The surface covered by the nanobody was a patch of loops, flanked by strands and the end of a helix, on a bacterial cyanophycin synthase-like N-terminal domain-containing protein. All structures and effects on binding described here were computed, and none was measured.

Target sequence: MPAKPTDHLPIIFSNPLFTLQIKQNHSDTSIKMVMLTNHLNTKTLPNTTKVLNNNLPKIYSHKCFNYLNAPFQREVKKTEIGHLFEHILLEYLSDLKKDPDEKFILEGKTKWDWQTDNVGIFHIKLNIGFSDEVIVYSALEKAISLLKIILKTNSKKAQILQKPQTLTS

Starting nanobody: EVQLLESGGGEVQPGGSLRLSCAASGFTFSSSLMSWYRQAPGKQREWVSVINTYGNTGYAESVKGRFTISRDNAKNTLYLQMSSLRAEDTAVYYCAKYDEYDGDDAEYWGQGTLVTVKP

Predicted complex (target, then binder):
Amino acid sequence: MPAKPTDHLPIIFSNPLFTLQIKQNHSDTSIKMVMLTNHLNTKTLPNTTKVLNNNLPKIYSHKCFNYLNAPFQREVKKTEIGHLFEHILLEYLSDLKKDPDEKFILEGKTKWDWQTDNVGIFHIKLNIGFSDEVIVYSALEKAISLLKIILKTNSKKAQILQKPQTLTS
Amino acid sequence: EVQLLESGGGEVQPGGSLRLSCAASGFTFSSSLMSWYRQAPGKQREWVSVINTYGNTGYAESVKGRFTISRDNAKNTLYLQMSSLRAEDTAVYYCAKYDEYDGDDAEYWGQGTLVTVKP
Repeated sequence: MPAKPTDHLPIIFSNPLFTLQIKQNHSDTSIKMVMLTNHLNTKTLPNTTKVLNNNLPKIYSHKCFNYLNAPFQREVKKTEIGHLFEHILLEYLSDLKKDPDEKFILEGKTKWDWQTDNVGIFHIKLNIGFSDEVIVYSALEKAISLLKIILKTNSKKAQILQKPQTLTS
Repeated sequence: EVQLLESGGGEVQPGGSLRLSCAASGFTFSSSLMSWYRQAPGKQREWVSVINTYGNTGYAESVKGRFTISRDNAKNTLYLQMSSLRAEDTAVYYCAKYDEYDGDDAEYWGQGTLVTVKP
């Protein structure tokens, strides 16, 4: 876990599959996601729906503004990894954030431009700020763990390795 | 047949620098995710750094800011520039190739090159 940040210092999460650079201000959380594997979308990730069904079944009803407000269910097998991570994170945040003013609507947006950035860089923005920092850290930890499971998608290799590692780690 | 041949290891003083190289053959290097791992005596092999086919790089926290991974696709060669070396960097360093769908586990390994940091 990184040290608690100041208002202007980014938090960095790093693992062999991707990195996240997190910046917060009063109203927003901005995430720069850099893919380190070659998986850029879920077309190459056959276990995506099984993992989501078991862990986050409500994610399928999220609306995708980039796709004419269509349910995420229509996009989950062909969406970019940054967009998938946004929705995973939004679902964990929804579970963790109790809003006494029920009018608050948690929203996210993912953009990428690989003419300007290297391929595999995503920019995610959420309308939740540093007053909810503890909830954001908790949701990030859960979302990172789940995405790592999704990205370890060689089904033959993953099936063989998971049983022994669970017993011996 | 996949072959990975590391070189450039040796003895160096603390604070010194070394550049490791890995000559690759037997596969399409430019299409492969490549990584460095290391194994200190009596310890498990640990991830050091990775570079994907798009040029994105990642580093273990213990080496971030001191090590730089790079690749030269024209020469089929992977590099690790190490600077500000410390005693805890003493290890055998391995070049590794991942298969297409398993970015967490390397599929093929080189023979390794020994880096020793001593006063």

Residues were numbered sequentially along each chain, without an antibody numbering scheme. At the outset, the binder's second complementarity-determining region (CDR2) lay along target residues Val34 to Leu40 and reached Asn118 and Val119 in a neighbouring loop. Framework residue Trp47 rested on the target's Asn15 and Pro16, while CDR3 met its Leu17, Lys152 and Asn154. Each mutant was made from, and compared with, the best design so far, called the current lead.

Changing threonine 53 to serine in CDR2 and aspartate 99 to asparagine in CDR3 was predicted to be helpful. Serine, which lacks threonine's methyl group, gave up packing on target Asn38 but kept the hydrogen bonds to it, and binder Ser31 and Tyr54 gained bonds to the same residue. Position 99 had no steady target contact in either form. The smaller side chain may have let the loops settle around Asn38, although neither change was tested alone. Both were carried forward.

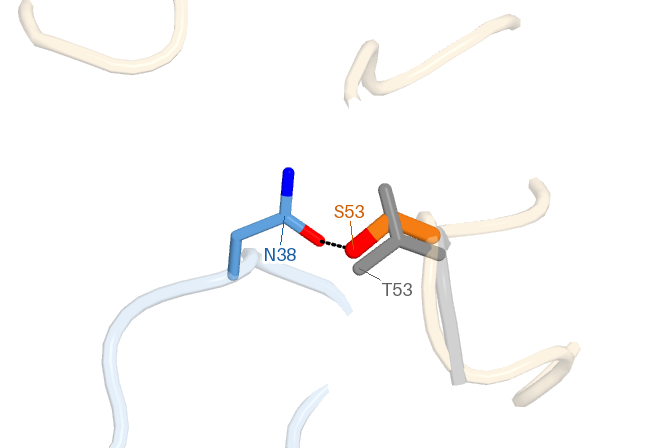
Threonine 53 to serine beside target Asn38, with the old side chain in gray, the new one in orange and the target in blue. Throughout, dashed lines are the polar contacts of just the one model drawn; the text follows the consensus of the predictions, so the two can differ.

A mutant combining asparagine 52 to phenylalanine with tyrosine 54 to asparagine was far inferior by the score. In the current lead, Asn52 hydrogen-bonded to the backbone of target Met35 and Thr37, and Tyr54 lay against Asn38, Leu40 and Val119. The mutant could not be placed reliably on the target. A phenylalanine side chain cannot make those bonds, and asparagine offers less packing surface than tyrosine, so either CDR2 change could have been responsible.

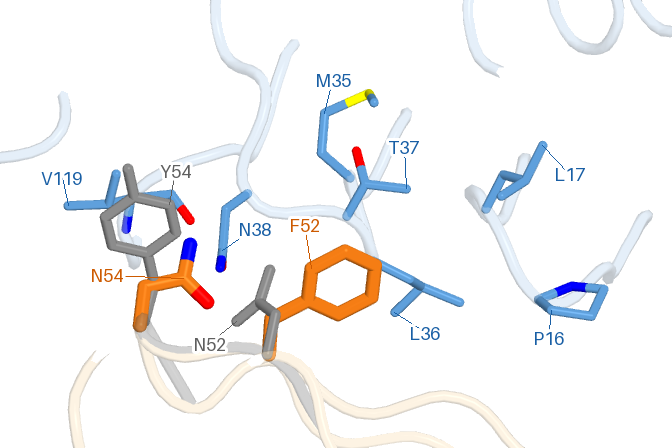
Asparagine 52 to phenylalanine and tyrosine 54 to asparagine, superimposed on the earlier pose near target Met35 to Asn38 and Val119.

With asparagine 56 changed to glutamine, the nanobody was predicted to bind much more weakly. Asn56 in CDR2 had bridged two target segments, packing on Val34 and hydrogen-bonding to Asn118 and the backbone of Met35 and Val119. No dependable pose emerged with glutamine. Since it carries the same amide one methylene further out, the site probably required a precise reach.

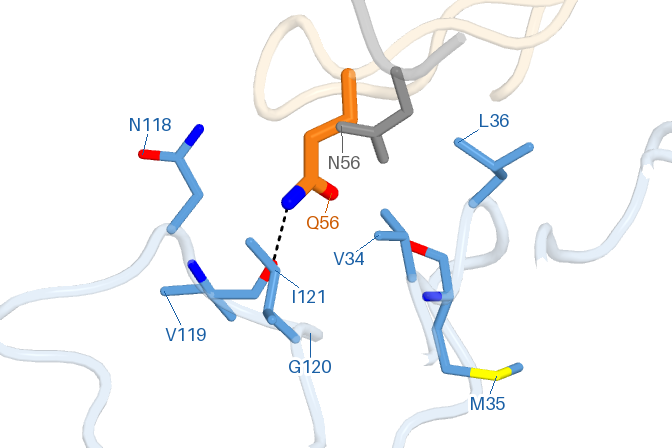
Asparagine 56 to glutamine among target Val34, Met35, Asn118 and Val119.

Glycine 55 to serine, together with aspartate 102 to isoleucine, was predicted to be harmful. Position 55 only grazed target Asn118 before and after, while position 102 in CDR3 lost a marginal contact with target Ser155. Binder Tyr54 also lost its bond to the Asn38 backbone. Replacing a flexible glycine may have strained CDR2, but these small differences did not identify a cause.

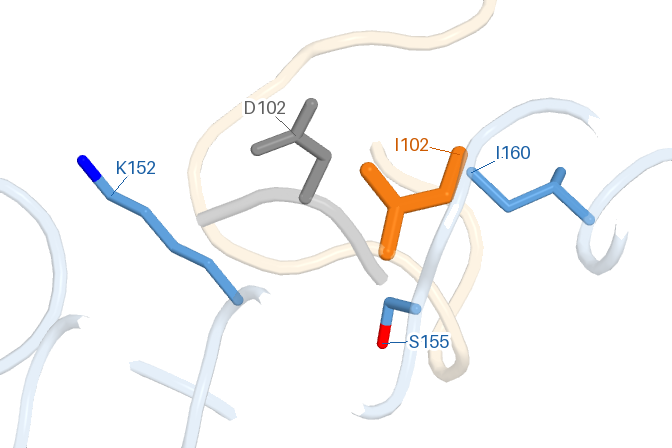
Aspartate 102 to isoleucine, with target Lys152, Ser155 and Ile160.

The change of tyrosine 101 to aspartate in CDR3 was predicted to be harmless, though without benefit. Packing on target Ser155 gave way to a backbone hydrogen bond to His39, the pose shifted, and binder Asp104 lost its salt bridge with target Lys152. The gain and losses may have offset one another, and the current lead was retained.

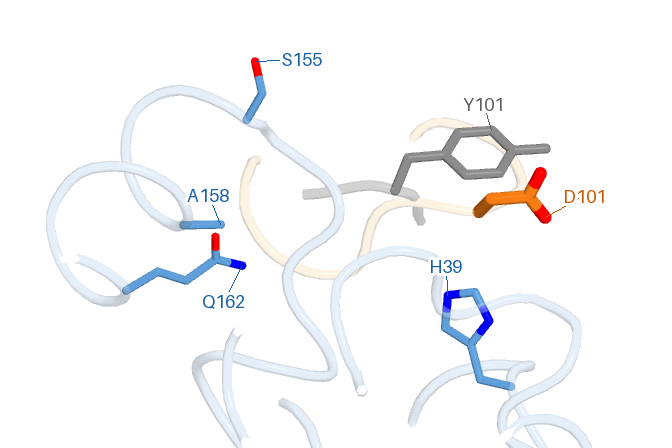
Tyrosine 101 to aspartate, with target His39, Ser155, Ala158 and Gln162.

Changing aspartate 104 to tryptophan left the score about level and was not adopted. In a shifted pose, the indole ring packed on target Pro16, Leu17 and Lys152, and binder Asn52 gained contact with Thr37. The added nonpolar contact plausibly compensated for the lost salt bridge to Lys152 without surpassing it.

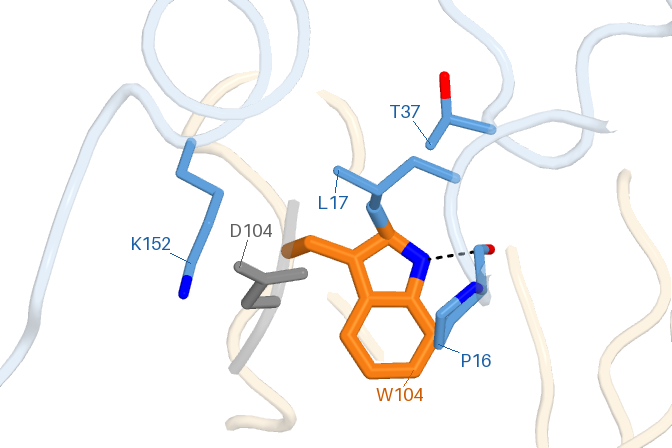
Aspartate 104 to tryptophan near target Pro16, Leu17 and Lys152, with the old binder superimposed on the new pose.

Tyrosine 98 to isoleucine gave a mutant that was superior by the score and became the current lead. Neither side chain at this CDR3 position made steady contact with the target, and hydrogen bonds were lost from binder Tyr54 to the target's Asn38 backbone and from binder Lys64 to its Ser14. The contacts therefore did not explain the gain, though an effect on the shape of CDR3 was possible.

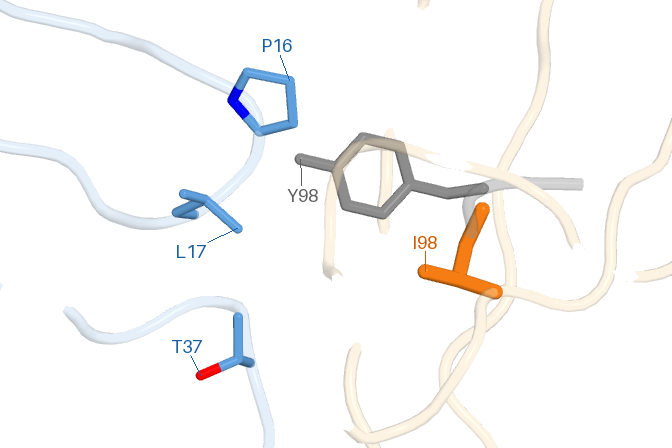
Tyrosine 98 to isoleucine, with target Pro16, Leu17 and Thr37.

Much weaker binding was predicted when asparagine 56 was changed to tyrosine. The new residue packed on target Val34, Asn118 and Ile121 and still hydrogen-bonded to Asn118, but the bonds to the Met35 and Val119 backbone disappeared. Binder Val50 also lost its packing on target Leu36, and Ser53 a bond to Asn38. Extra packing apparently could not replace a small amide fitted to the target's main chain.

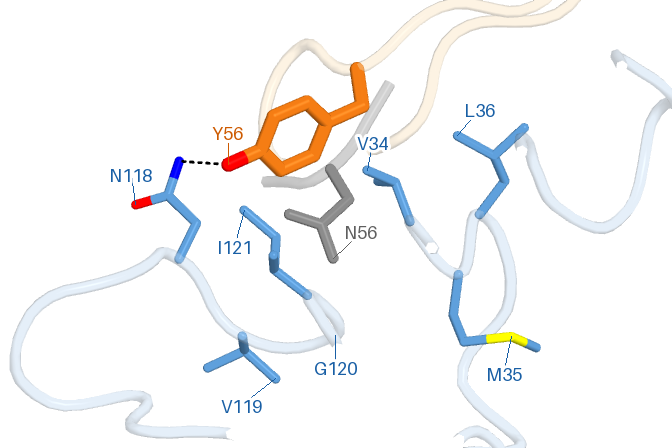
Asparagine 56 to tyrosine among target Val34, Met35, Asn118, Val119 and Ile121.

The pairing of threonine 57 to serine with tyrosine 108 to phenylalanine was predicted to be neutral, and the current lead stood. Position 57 in CDR2 brushed target Leu36 in both forms, and position 108 in CDR3 had no persistent contact in either. The methyl and hydroxyl groups removed thus seemed to contribute little.

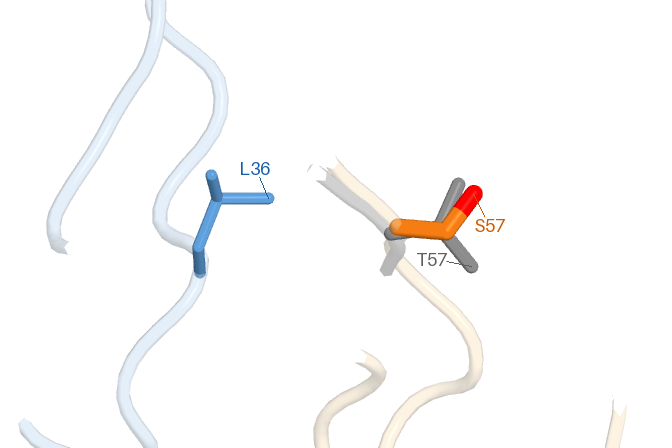
Threonine 57 to serine beside target Leu36.

Asparagine 52 to aspartate was predicted to be very harmful. The hydrogen bonds to the backbone of target Met35 and Thr37 and the packing on Leu36 were reduced to a faint touch on Met35. The pose shifted, and although binder Glu100 and Tyr101 found contacts around target Asn38 and His39, Ser53 lost a bond to Asn38 and Asn56 its bond to Met35. Aspartate matches asparagine in size, but its charged side chain cannot donate a hydrogen bond to a backbone carbonyl, which probably unsettled the surrounding network.

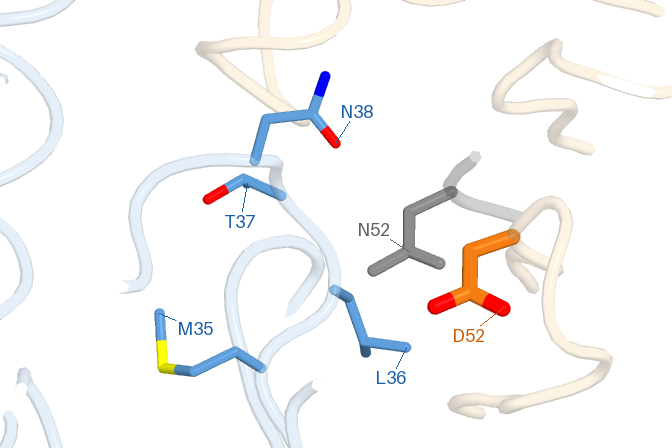
Asparagine 52 to aspartate alongside target Met35, Leu36, Thr37 and Asn38.

A mutant carrying tyrosine 101 to valine and glycine 103 to asparagine was comparable to the current lead by the score and was set aside. Tyr101 had packed on target His39, Asn154, Ser155 and Ala158, whereas valine only skimmed Lys152 to Asn154. Position 103 lost its light contacts with target Pro16, Leu17 and Thr37. Binder Tyr54 and Lys64 regained their bonds to Asn38 and Ser14, so the aromatic packing was perhaps compensated, or worth little to begin with.

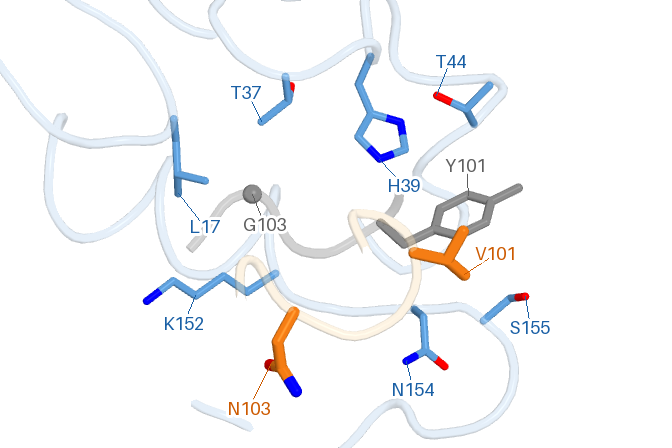
Tyrosine 101 to valine and glycine 103 to asparagine, with target Leu17, Thr37, His39, Lys152, Asn154 and Ser155.

After aspartate 102 was changed to asparagine, the nanobody was predicted to bind more tightly, and this mutant became the current lead. Aspartate had packed on target Ser155 and made a backbone hydrogen bond to it, while asparagine lay against Lys152 in a shifted pose. Binder Tyr101 left Ser155, and the bonds from Tyr54 to target Asn38 and from Lys64 to target Ser14 returned. Removing a negative charge near a lysine offers no obvious electrostatic gain, so the benefit may have come from a reseating of the binder.

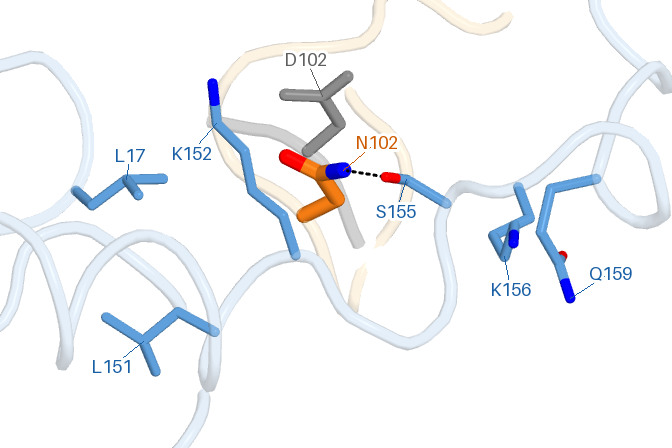
Aspartate 102 to asparagine, with target Leu151, Lys152, Ser155 and Lys156.

Asparagine 56 to threonine produced a mutant far inferior by the score. Of the contacts made by asparagine, only the bond to the backbone of target Val119 survived. As the pose moved, binder Asn52 exchanged its bond to the Met35 backbone for one to Leu36, Tyr54 and Lys64 lost bonds to target Asn118 and Ser14, and Tyr101 gained packing on Ser155 and Gln159. The short, branched threonine seemed unable to span both target segments.

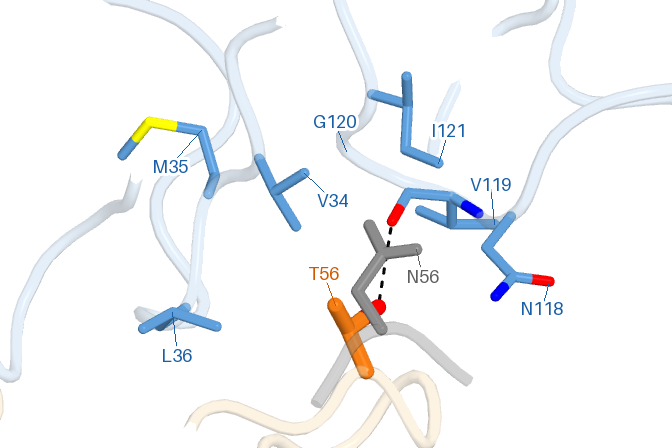
Asparagine 56 to threonine among target Val34, Met35, Asn118 and Val119.

Weaker binding was predicted for glycine 55 to alanine combined with glutamate 100 to tyrosine. Tyr100 in CDR3 packed on target His39 and made a backbone hydrogen bond to it, where glutamate had hardly made contact, and position 55 stayed at the edge of Asn118. However, binder Tyr54 lost its bond to the Asn38 backbone, and Asn102 its packing on Lys152. Both mutants that replaced Gly55 thus fared worse, but each carried another change, leaving the role of glycine uncertain.

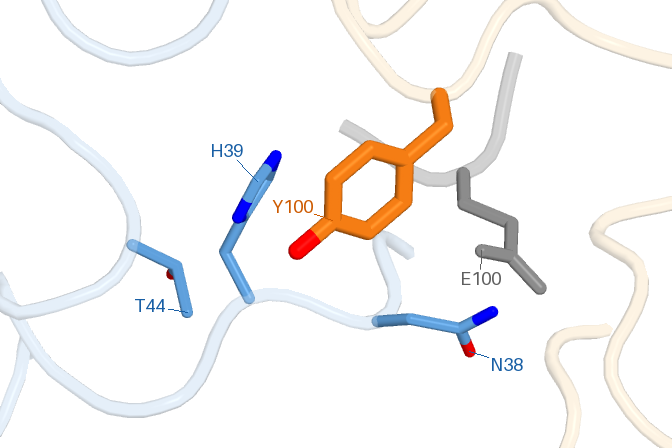
Glutamate 100 to tyrosine, with target Asn38, His39 and Thr44.

On its own, tyrosine 54 to asparagine was predicted to be harmful. Tyrosine had covered target Asn38, Leu40 and Val119 and formed hydrogen bonds with Asn38 and Asn118, but asparagine kept only the packing on Val119. Binder Ser31, Asn52 and Ser53 also lost bonds to target Thr37 or Asn38, while Tyr59 and Lys64 gained contacts with Ser14 and Ile12. The ring probably both filled this site and steadied its neighbours. The penalty was smaller than when Phe52 accompanied this change in an earlier lead, consistent with a separate cost at position 52.

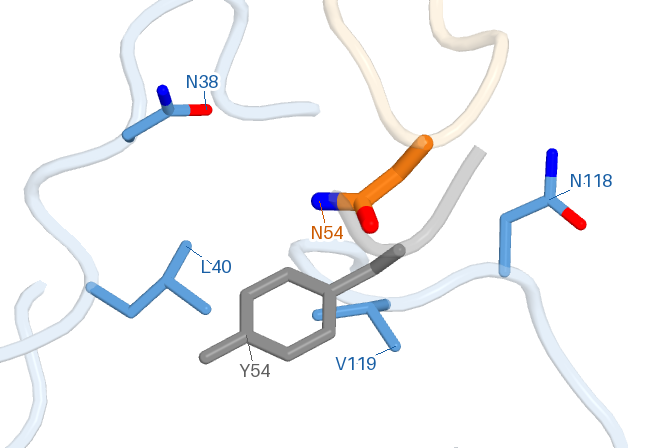
Tyrosine 54 to asparagine beside target Asn38, Leu40, Asn118 and Val119.

The best design overall combined threonine 53 to serine, tyrosine 98 to isoleucine, aspartate 99 to asparagine and aspartate 102 to asparagine. It was far superior to the starting nanobody by the score, and its interface was predicted with confidence.

Final nanobody: EVQLLESGGGEVQPGGSLRLSCAASGFTFSSSLMSWYRQAPGKQREWVSVINSYGNTGYAESVKGRFTISRDNAKNTLYLQMSSLRAEDTAVYYCAKINEYNGDDAEYWGQGTLVTVKP

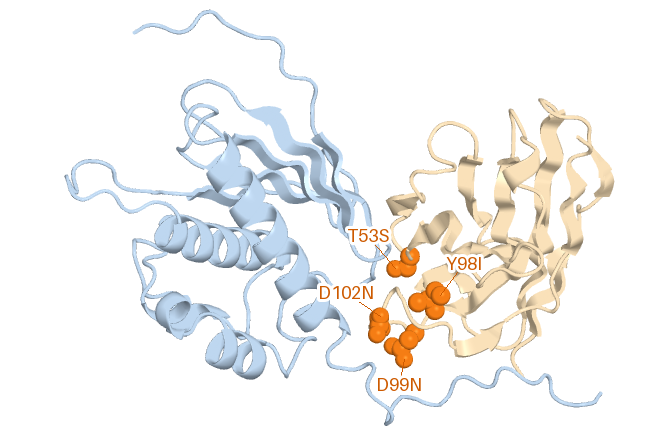
The whole final complex, with the target in pale blue, the binder in pale orange and side chains that differ from the start as orange spheres.

The predictions favoured a binder anchored by CDR2 to the target's exposed backbone. This called for asparagine at position 52 to bond with target Met35 and Thr37, asparagine at 56 to bridge Met35 and Val119, and tyrosine at 54 to cover Asn38, Leu40 and Val119. Serine at 53 suited the contact with Asn38, although it was assessed only together with Asn99. In CDR3, isoleucine was preferred at 98 and a neutral amide at 102, beside target Lys152, while positions 101 and 104 tolerated quite different side chains. The predictions argued against altering the length, bulk or hydrogen-bonding character of Asn52 and Asn56, even in exchange for contacts elsewhere, against removing the ring at 54 and, more tentatively, against replacing Gly55.